Mutating a minibinder against a bacterial helix-turn-helix protein

The target is an HTH cro/C1-type domain-containing protein from bacteria.

Target sequence: MLIVKGDIPIPLKRALRKLGQDIRDARRRRRMPVALVAERASMSRVTLGKIEKGDPGVSLGNYAMTLFVLGLSDRLADLADVRADAIGLELDGERLPERIRQSSPKPKRKEKPDG

Starting binder: DRRDRRIVEAEVAPSSSDPDVFYATVYDDDDDADVFVIDPLPPGVDENNLDALRAFVREQLAADPDADLSPEQFDRAVELATEAFAAELAARRR

Here is the predicted structure of the unmutated complex.
């Protein structure tokens, strides 16, 4: 078992490293110096450096600000969107009403658990 | 020409998530930077043995395939990052 010190699973650390590298590449593609992006994102140059290396200790807010400055923040709202959550969709299907409402007689049934 | 940019500053700071890992940020005179990860110090390497610290810093910076530094720029980066790292290590001992 290879758990990275600091309790961050290796797959997550790898994902953050890729995100950081993609951010650096996007910044360099735009010909934007570190100082410019850091200023616009309201952070220090050091903090932006940590982001570009995928440091898991930097806040999500700082990652979001950096992505915003680069014009890449639109997808943040969709990270946990239900359309991308196959497990959640399956769980919601299991909670569908067990019967269609009948007009009469009214069943004596305790409230069915609904989310 | 990128060959004409000069490395003028370095900063070293600990990782926010792992205090044994550091980032070296190396700045040029055109307000751009390269960032390097510095792995935990091996035993016997600290700010009191600058030759060993420099060798370790050089190894760490050389491991980054994405750095866009000429040999002269690389040597300057190692010099500045080593000085910054030594200062950071000394400051943390209080």
């Amino acid at each position: 078992m290879l758990i990275v010190k600091g309790d961050i699973p290796i797959p997550l650390k790898r994902a953050l490293r890729k995100l950081g590298q993609d951010i650096r590449d996007a910044r360099r593609r735009r010909r934007m110096p570190v100082a410019l992006v850091a200023e616009r994102a309201s952070m220090s140059r050091v903090t932006l450096g940590k982001i570009e290396k995928g440091d898991p200790g930097v806040s999500l807010g700082n990652y979001a600000m950096t992505l915003f400055v680069l014009g890449l923040s639109d997808r943040l709202a969709d990270l946990a969107d239900v359309r991308a959550d196959a497990i959640g969709l399956e769980l919601d299907g299991e909670r569908l009403p067990e019967r269609i409402r009948q007009s009469s007689p009214k069943p004596k049934r305790k409230e069915k658990p609904d989310g | 020409d990128r060959r004409d940019r000069r490395i003028v500053e370095a900063e070293v700071a600990p990782s926010s998530s792992d205090p044994d890992v550091f980032y070296a940020t190396v700045y040029d005179d055109d307000d751009d930077a390269d960032v390097f990860v510095i792995d935990p110090l091996p035993p016997g390497v600290d700010e009191n043995n600058l030759d060993a610290l420099r060798a370790f810093v050089r190894e760490q910076l050389a491991a980054d395939p994405d750095a866009d530094l000429s040999p002269e720029q690389f040597d300057r980066a190692v010099e500045l990052a080593t000085e910054a790292f030594a200062a950071e290590l000394a400051a943390r001992r209080r």

Every structure and outcome here is computed, by comparing predicted interfaces, and none is measured.

Problem 1. What does Y23F do to the starting binder?

Solution. Predicted affinity decreases. Binder Tyr23, in the second strand, lies against target Lys50, Lys53 and Asp55, and with phenylalanine the model finds no reliable pose. The missing hydroxyl may suit these charged neighbors, though packing alone does not explain the loss.

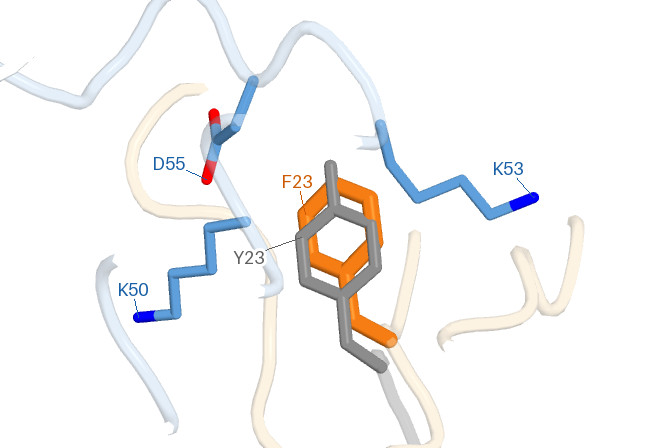
Y23F beside target Lys50, Lys53 and Asp55, with the old side chain gray, the new one orange and target residues blue. Throughout, dashed lines are the polar contacts of just the one model drawn; some don't hold up in repeat predictions, and the text doesn't count them.

Problem 2. How do A13E and V35E fare together?

Solution. They come out far behind in the prediction. Binder Ala13 only grazes target Val46 and Lys50, while binder Val35 rests on target Gly49 and Lys53 and hydrogen-bonds to the latter through the backbone. The variant's placement is uncertain. Burying a charge at 35 may be costly, but either mutation could be responsible.

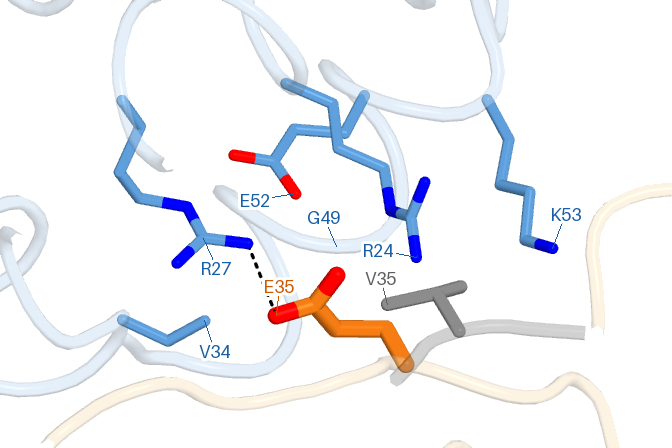
V35E near target Gly49, Glu52 and Lys53.

Problem 3. What follows from R2F with D32W?

Solution. The pair is strongly disfavored by the calculation, and no dependable complex emerges. Replacing binder Arg2 removes a like charge near target Arg28, but binder Asp32, in the third strand, forms salt bridges with target Arg27 and Arg28 that tryptophan cannot make. Their loss is a plausible, unisolated cause.

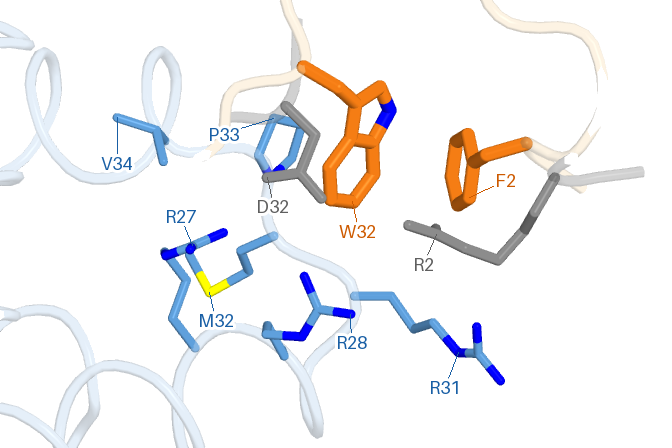
D32W and R2F, with target Arg27, Arg28 and Pro33.

Problem 4. What if the binder takes A13T and Y23T?

Solution. It is predicted to bind more weakly. Its pose is unresolved, but threonine probably cannot cover target Lys50, Lys53 and Asp55 as the tyrosine ring does. The enlargement of binder Ala13 may also contribute.

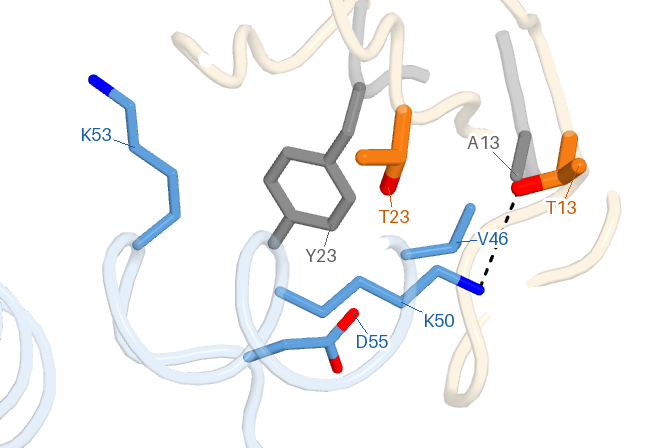
Y23T and A13T near target Val46, Lys50, Lys53 and Asp55.

Problem 5. How does Y27R compare?

Solution. This variant is less likely to bind, by the model, which cannot place it confidently. Binder Tyr27, in the second strand, lies against target Arg45. An aromatic ring is a good partner for arginine, whereas another arginine would probably repel it.

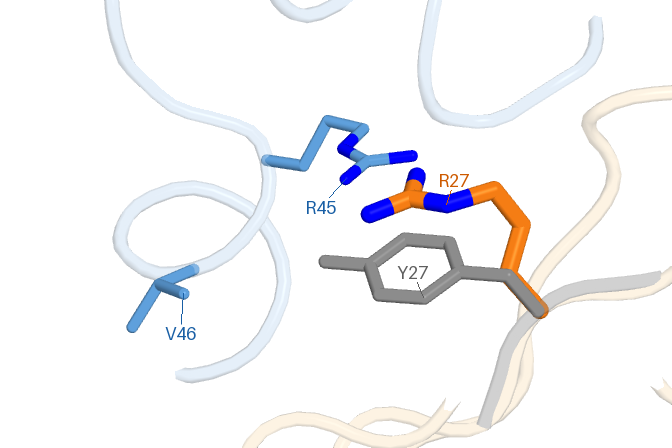
Y27R, laid onto the earlier design's pose, by target Arg45 and Val46.

Problem 6. What is the effect of E11Q?

Solution. Predicted affinity increases greatly, and the mutation is carried forward. Binder residue 11, in the first strand, gives up its salt bridge to target Arg45 but still touches target Val46. Binder Asp31 now pairs with that arginine and hydrogen-bonds to the backbone of target Ala35. Binder Asp32 settles against target Arg28, while binder Ala33 leaves target Val34. With binder Glu9 also on Arg45, removing an acid may relieve crowded negative charge and let the third strand seat better.

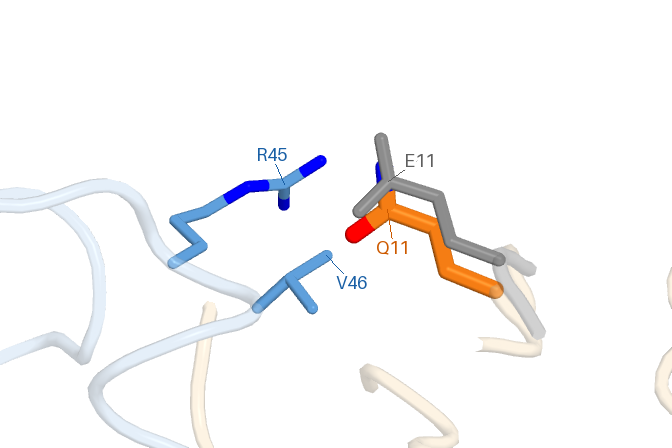
E11Q beside target Arg45 and Val46.

Problem 7. What does D32E do to the best design so far?

Solution. It is predicted to bind much more weakly, with no trustworthy pose. Glutamate keeps the charge of binder Asp32 but adds a methylene, suggesting that the salt bridges to target Arg27 and Arg28 depend on reach as well as charge.

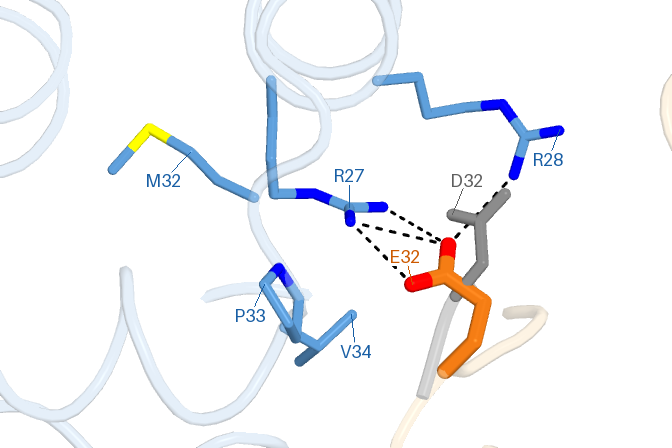
D32E near target Arg27 and Arg28.

Problem 8. How does S17K fare?

Solution. It falls far behind in the prediction. Binder Ser17, in a loop, hydrogen-bonds to target Asp55 and touches target Pro56. Lysine could in principle pair with the aspartate, but no convincing complex forms, perhaps because the site needs a short donor.

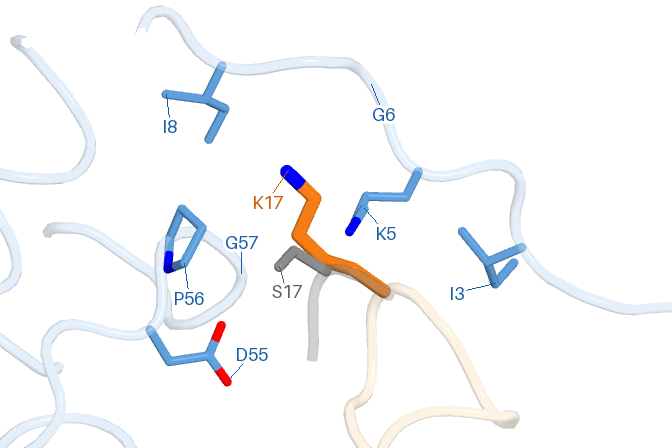
S17K near target Lys5, Asp55 and Pro56.

Problem 9. What happens with D31L and A33L?

Solution. Predicted affinity decreases sharply, and the docking becomes uncertain. Binder Asp31 pairs backbones with target Val34, hydrogen-bonds to target Ala35 and bridges to target Arg45, while binder Ala33 has a backbone hydrogen bond to target Arg24. Leucines remove the charge and may crowd this strand, though their effects cannot be separated.

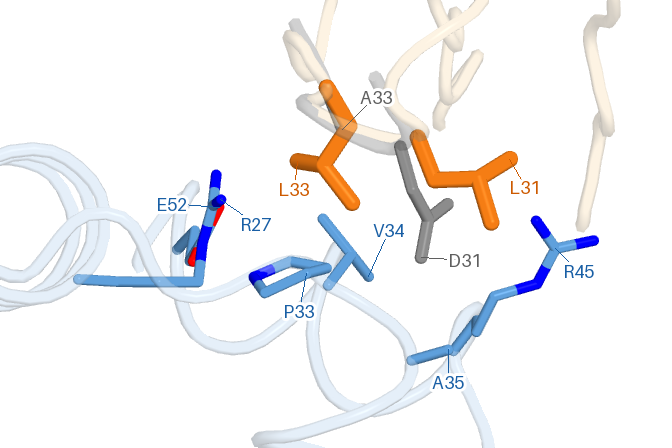
D31L and A33L, laid onto the earlier design's pose, near target Val34, Ala35 and Arg45.

Problem 10. What about Q11M with D32N?

Solution. The calculation strongly disfavors them and settles on no pose. Methionine could plausibly replace binder Gln11 against target Val46, but asparagine at 32 lacks the charge to bridge target Arg27 and Arg28. Suspicion falls on D32N, although this step does not isolate it.

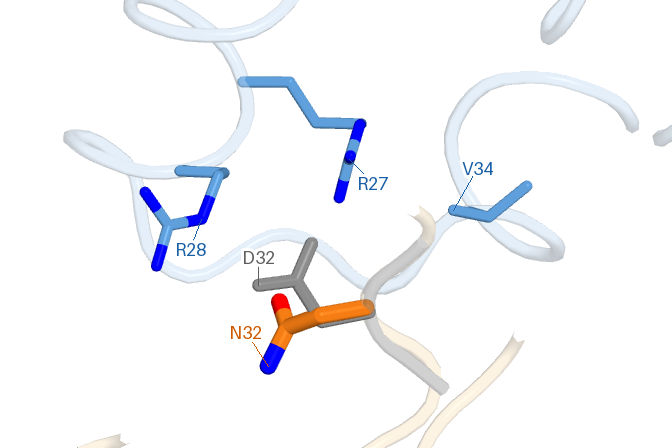
D32N, laid onto the earlier design's pose, by target Arg27 and Arg28.

Problem 11. What does S16Y do?

Solution. The design becomes far less likely to bind, by the model. Binder Ser16 sits in a loop against target Gly57, hydrogen-bonding to target Lys50 and, through the backbone, Asp55. The variant has no firm placement, possibly because the ring is too bulky here.

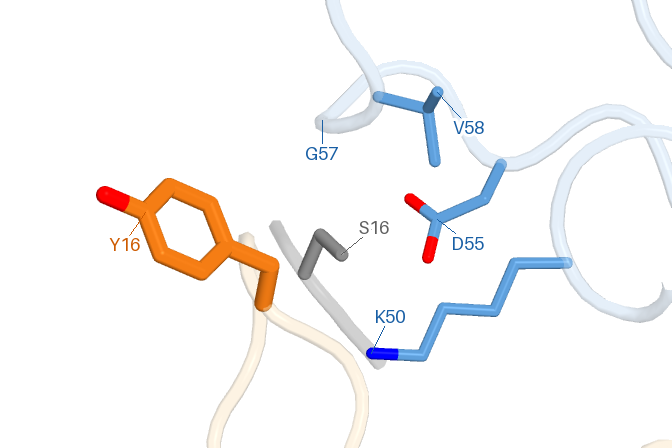
S16Y, laid onto the earlier design's pose, near target Lys50, Asp55 and Gly57.

Problem 12. How does D34N compare?

Solution. It comes out behind in the prediction. The salt bridge from binder Asp34, in the third strand, to target Arg24 becomes a hydrogen bond. Since the shape hardly changes, the charge itself appears to matter.

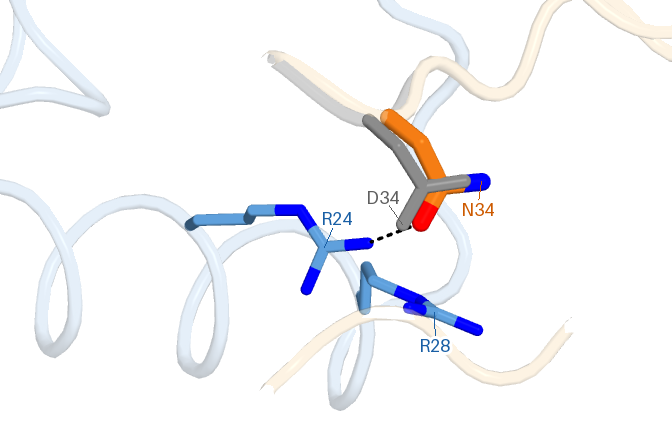
D34N beside target Arg24 and Arg28.

Problem 13. What results from R2K and E9A?

Solution. Predicted affinity drops steeply, leaving the pose in doubt. Binder Arg2 merely brushes target Arg28, and lysine keeps its charge. Alanine removes the salt bridge from binder Glu9 to target Arg45, the likelier cause, though neither mutation is tested alone.

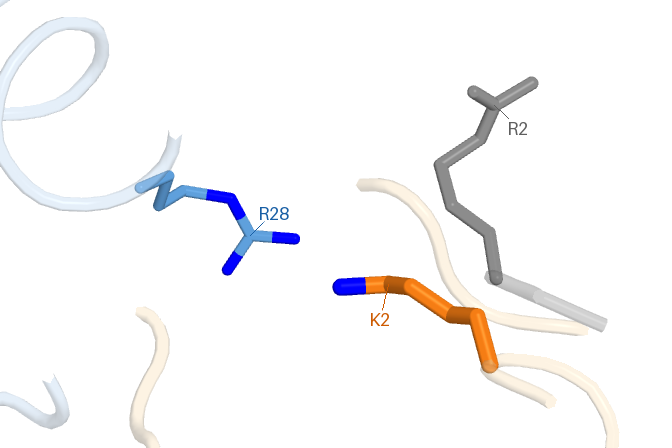
R2K near target Arg28.

Problem 14. What is the effect of T25L?

Solution. It is predicted to bind more tightly and joins E11Q in the best design so far. Binder Thr25, in the second strand, hardly reaches target Gly49, whereas leucine meets target Val46. Binder Tyr23 also gains a hydrogen bond to target Asp55, while binder Asp31 loses its bridge to target Arg45. The new hydrophobic contact probably helps outweigh that loss.

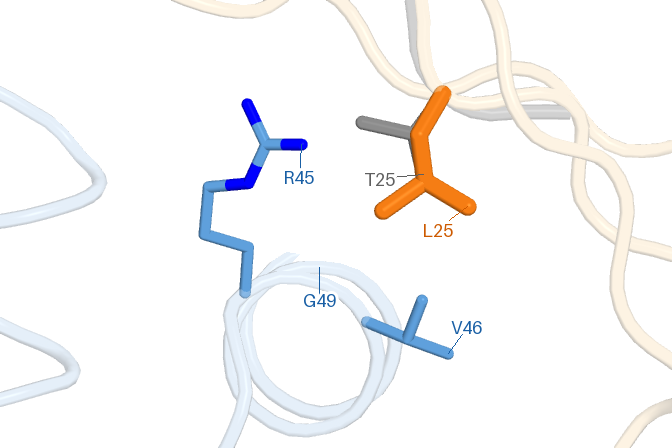
T25L near target Arg45, Val46 and Gly49.

Problem 15. How do L25R and D32E fare together?

Solution. They are heavily disfavored by the calculation, with no credible pose. Arginine puts a charge where binder Leu25 meets nonpolar target Val46. However, D32E alone is very costly in step 7, so this says little about L25R.

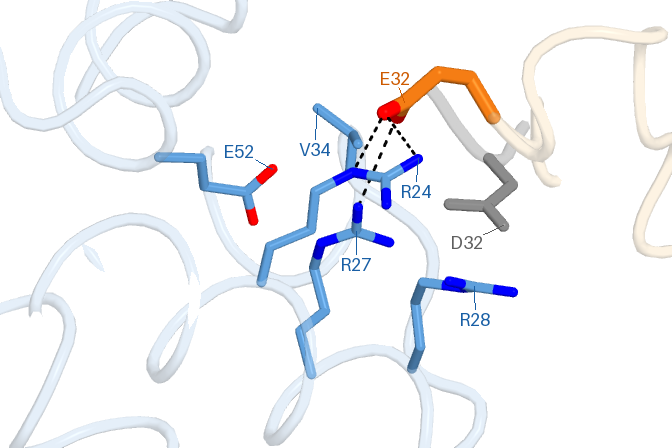
D32E near target Arg24, Arg27 and Arg28.

Problem 16. What do S16D and L25M do?

Solution. Predicted affinity increases, and both are kept. Binder Asp16 turns serine's hydrogen bond with target Lys50 into a salt bridge and retains the contacts with target Gly57 and Asp55, despite the latter's like charge. Binder Met25 stays on target Val46, and binder Asp31 regains target Arg45. The Lys50 bridge is an appealing explanation, but neither mutation can claim the gain alone.

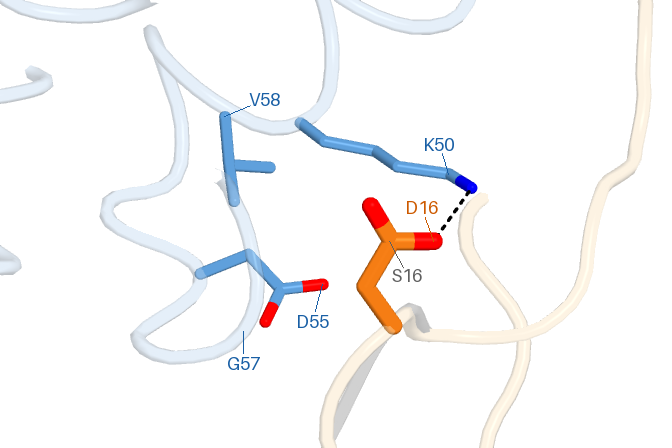
S16D beside target Lys50, Asp55 and Gly57.

Problem 17. What follows from A52L?

Solution. Predicted affinity is about the same, and the mutation is not kept. Binder residue 52, in the first helix, makes no lasting target contact as either alanine or leucine.

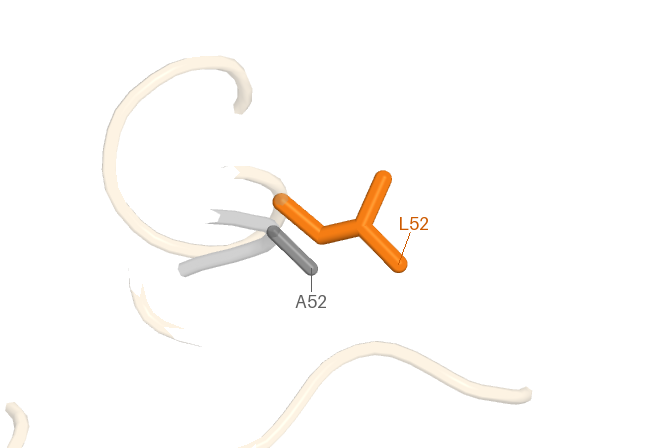
A52L, with no target residue close enough to draw.

Problem 18. How does E9Q compare?

Solution. It comes out roughly level in the prediction, so binder Glu9 stays. Glutamine trades the salt bridge to target Arg45 for a hydrogen bond. A polar partner seems sufficient here, perhaps because binder Asp31 also supplies a charge to that arginine.

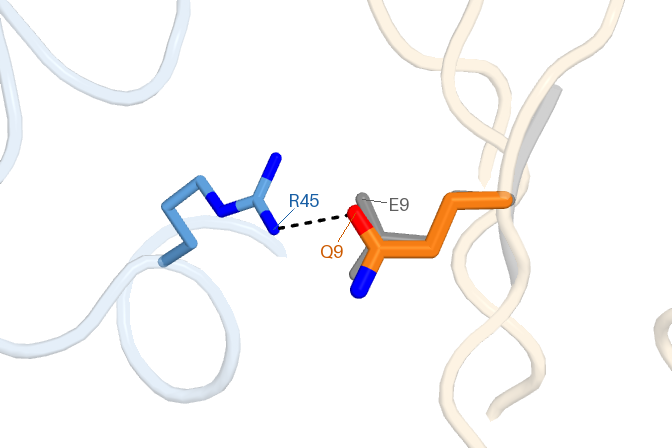
E9Q beside target Arg45.

The best design overall comes from step 16 and carries E11Q, S16D and T25M. It has a confidently modelled interface and is predicted to bind much more tightly than the start.

Final binder: DRRDRRIVEAQVAPSDSDPDVFYAMVYDDDDDADVFVIDPLPPGVDENNLDALRAFVREQLAADPDADLSPEQFDRAVELATEAFAAELAARRR

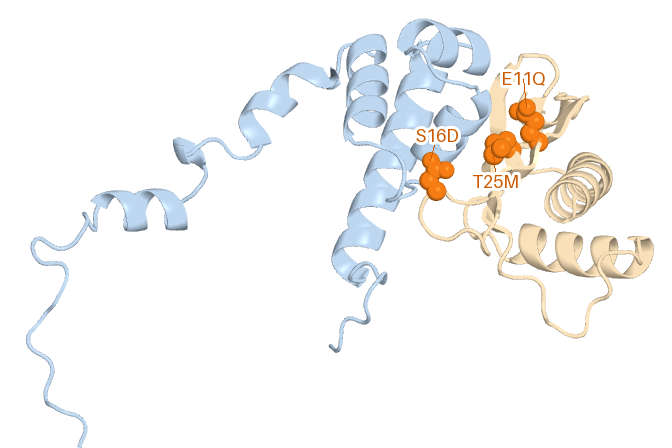
The final complex, with the target pale blue, the binder pale orange and side chains that differ from the start as orange spheres.

The predictions favor an acidic third strand against the target's arginines: binder Asp32 for Arg27 and Arg28, Asp34 for Arg24, and Asp31 for Arg45 and the backbone at Val34 and Ala35. Around target Arg45 and Val46, they favor binder Tyr27, glutamate or glutamine at 9, neutral glutamine at 11, and leucine or methionine at 25. Along target Lys50 to Gly57, they favor binder Tyr23 and short polar residues, Asp16 and Ser17, with binder Val35 resting on target Gly49 and Lys53.

They disfavor lengthening binder Asp32, neutralizing Asp34, removing the hydroxyl of Tyr23, placing arginine at 27, and putting bulky or long side chains at 16 and 17. Charge alone is a poor guide, since the modelled interface also depends on each side chain's length and neighbors.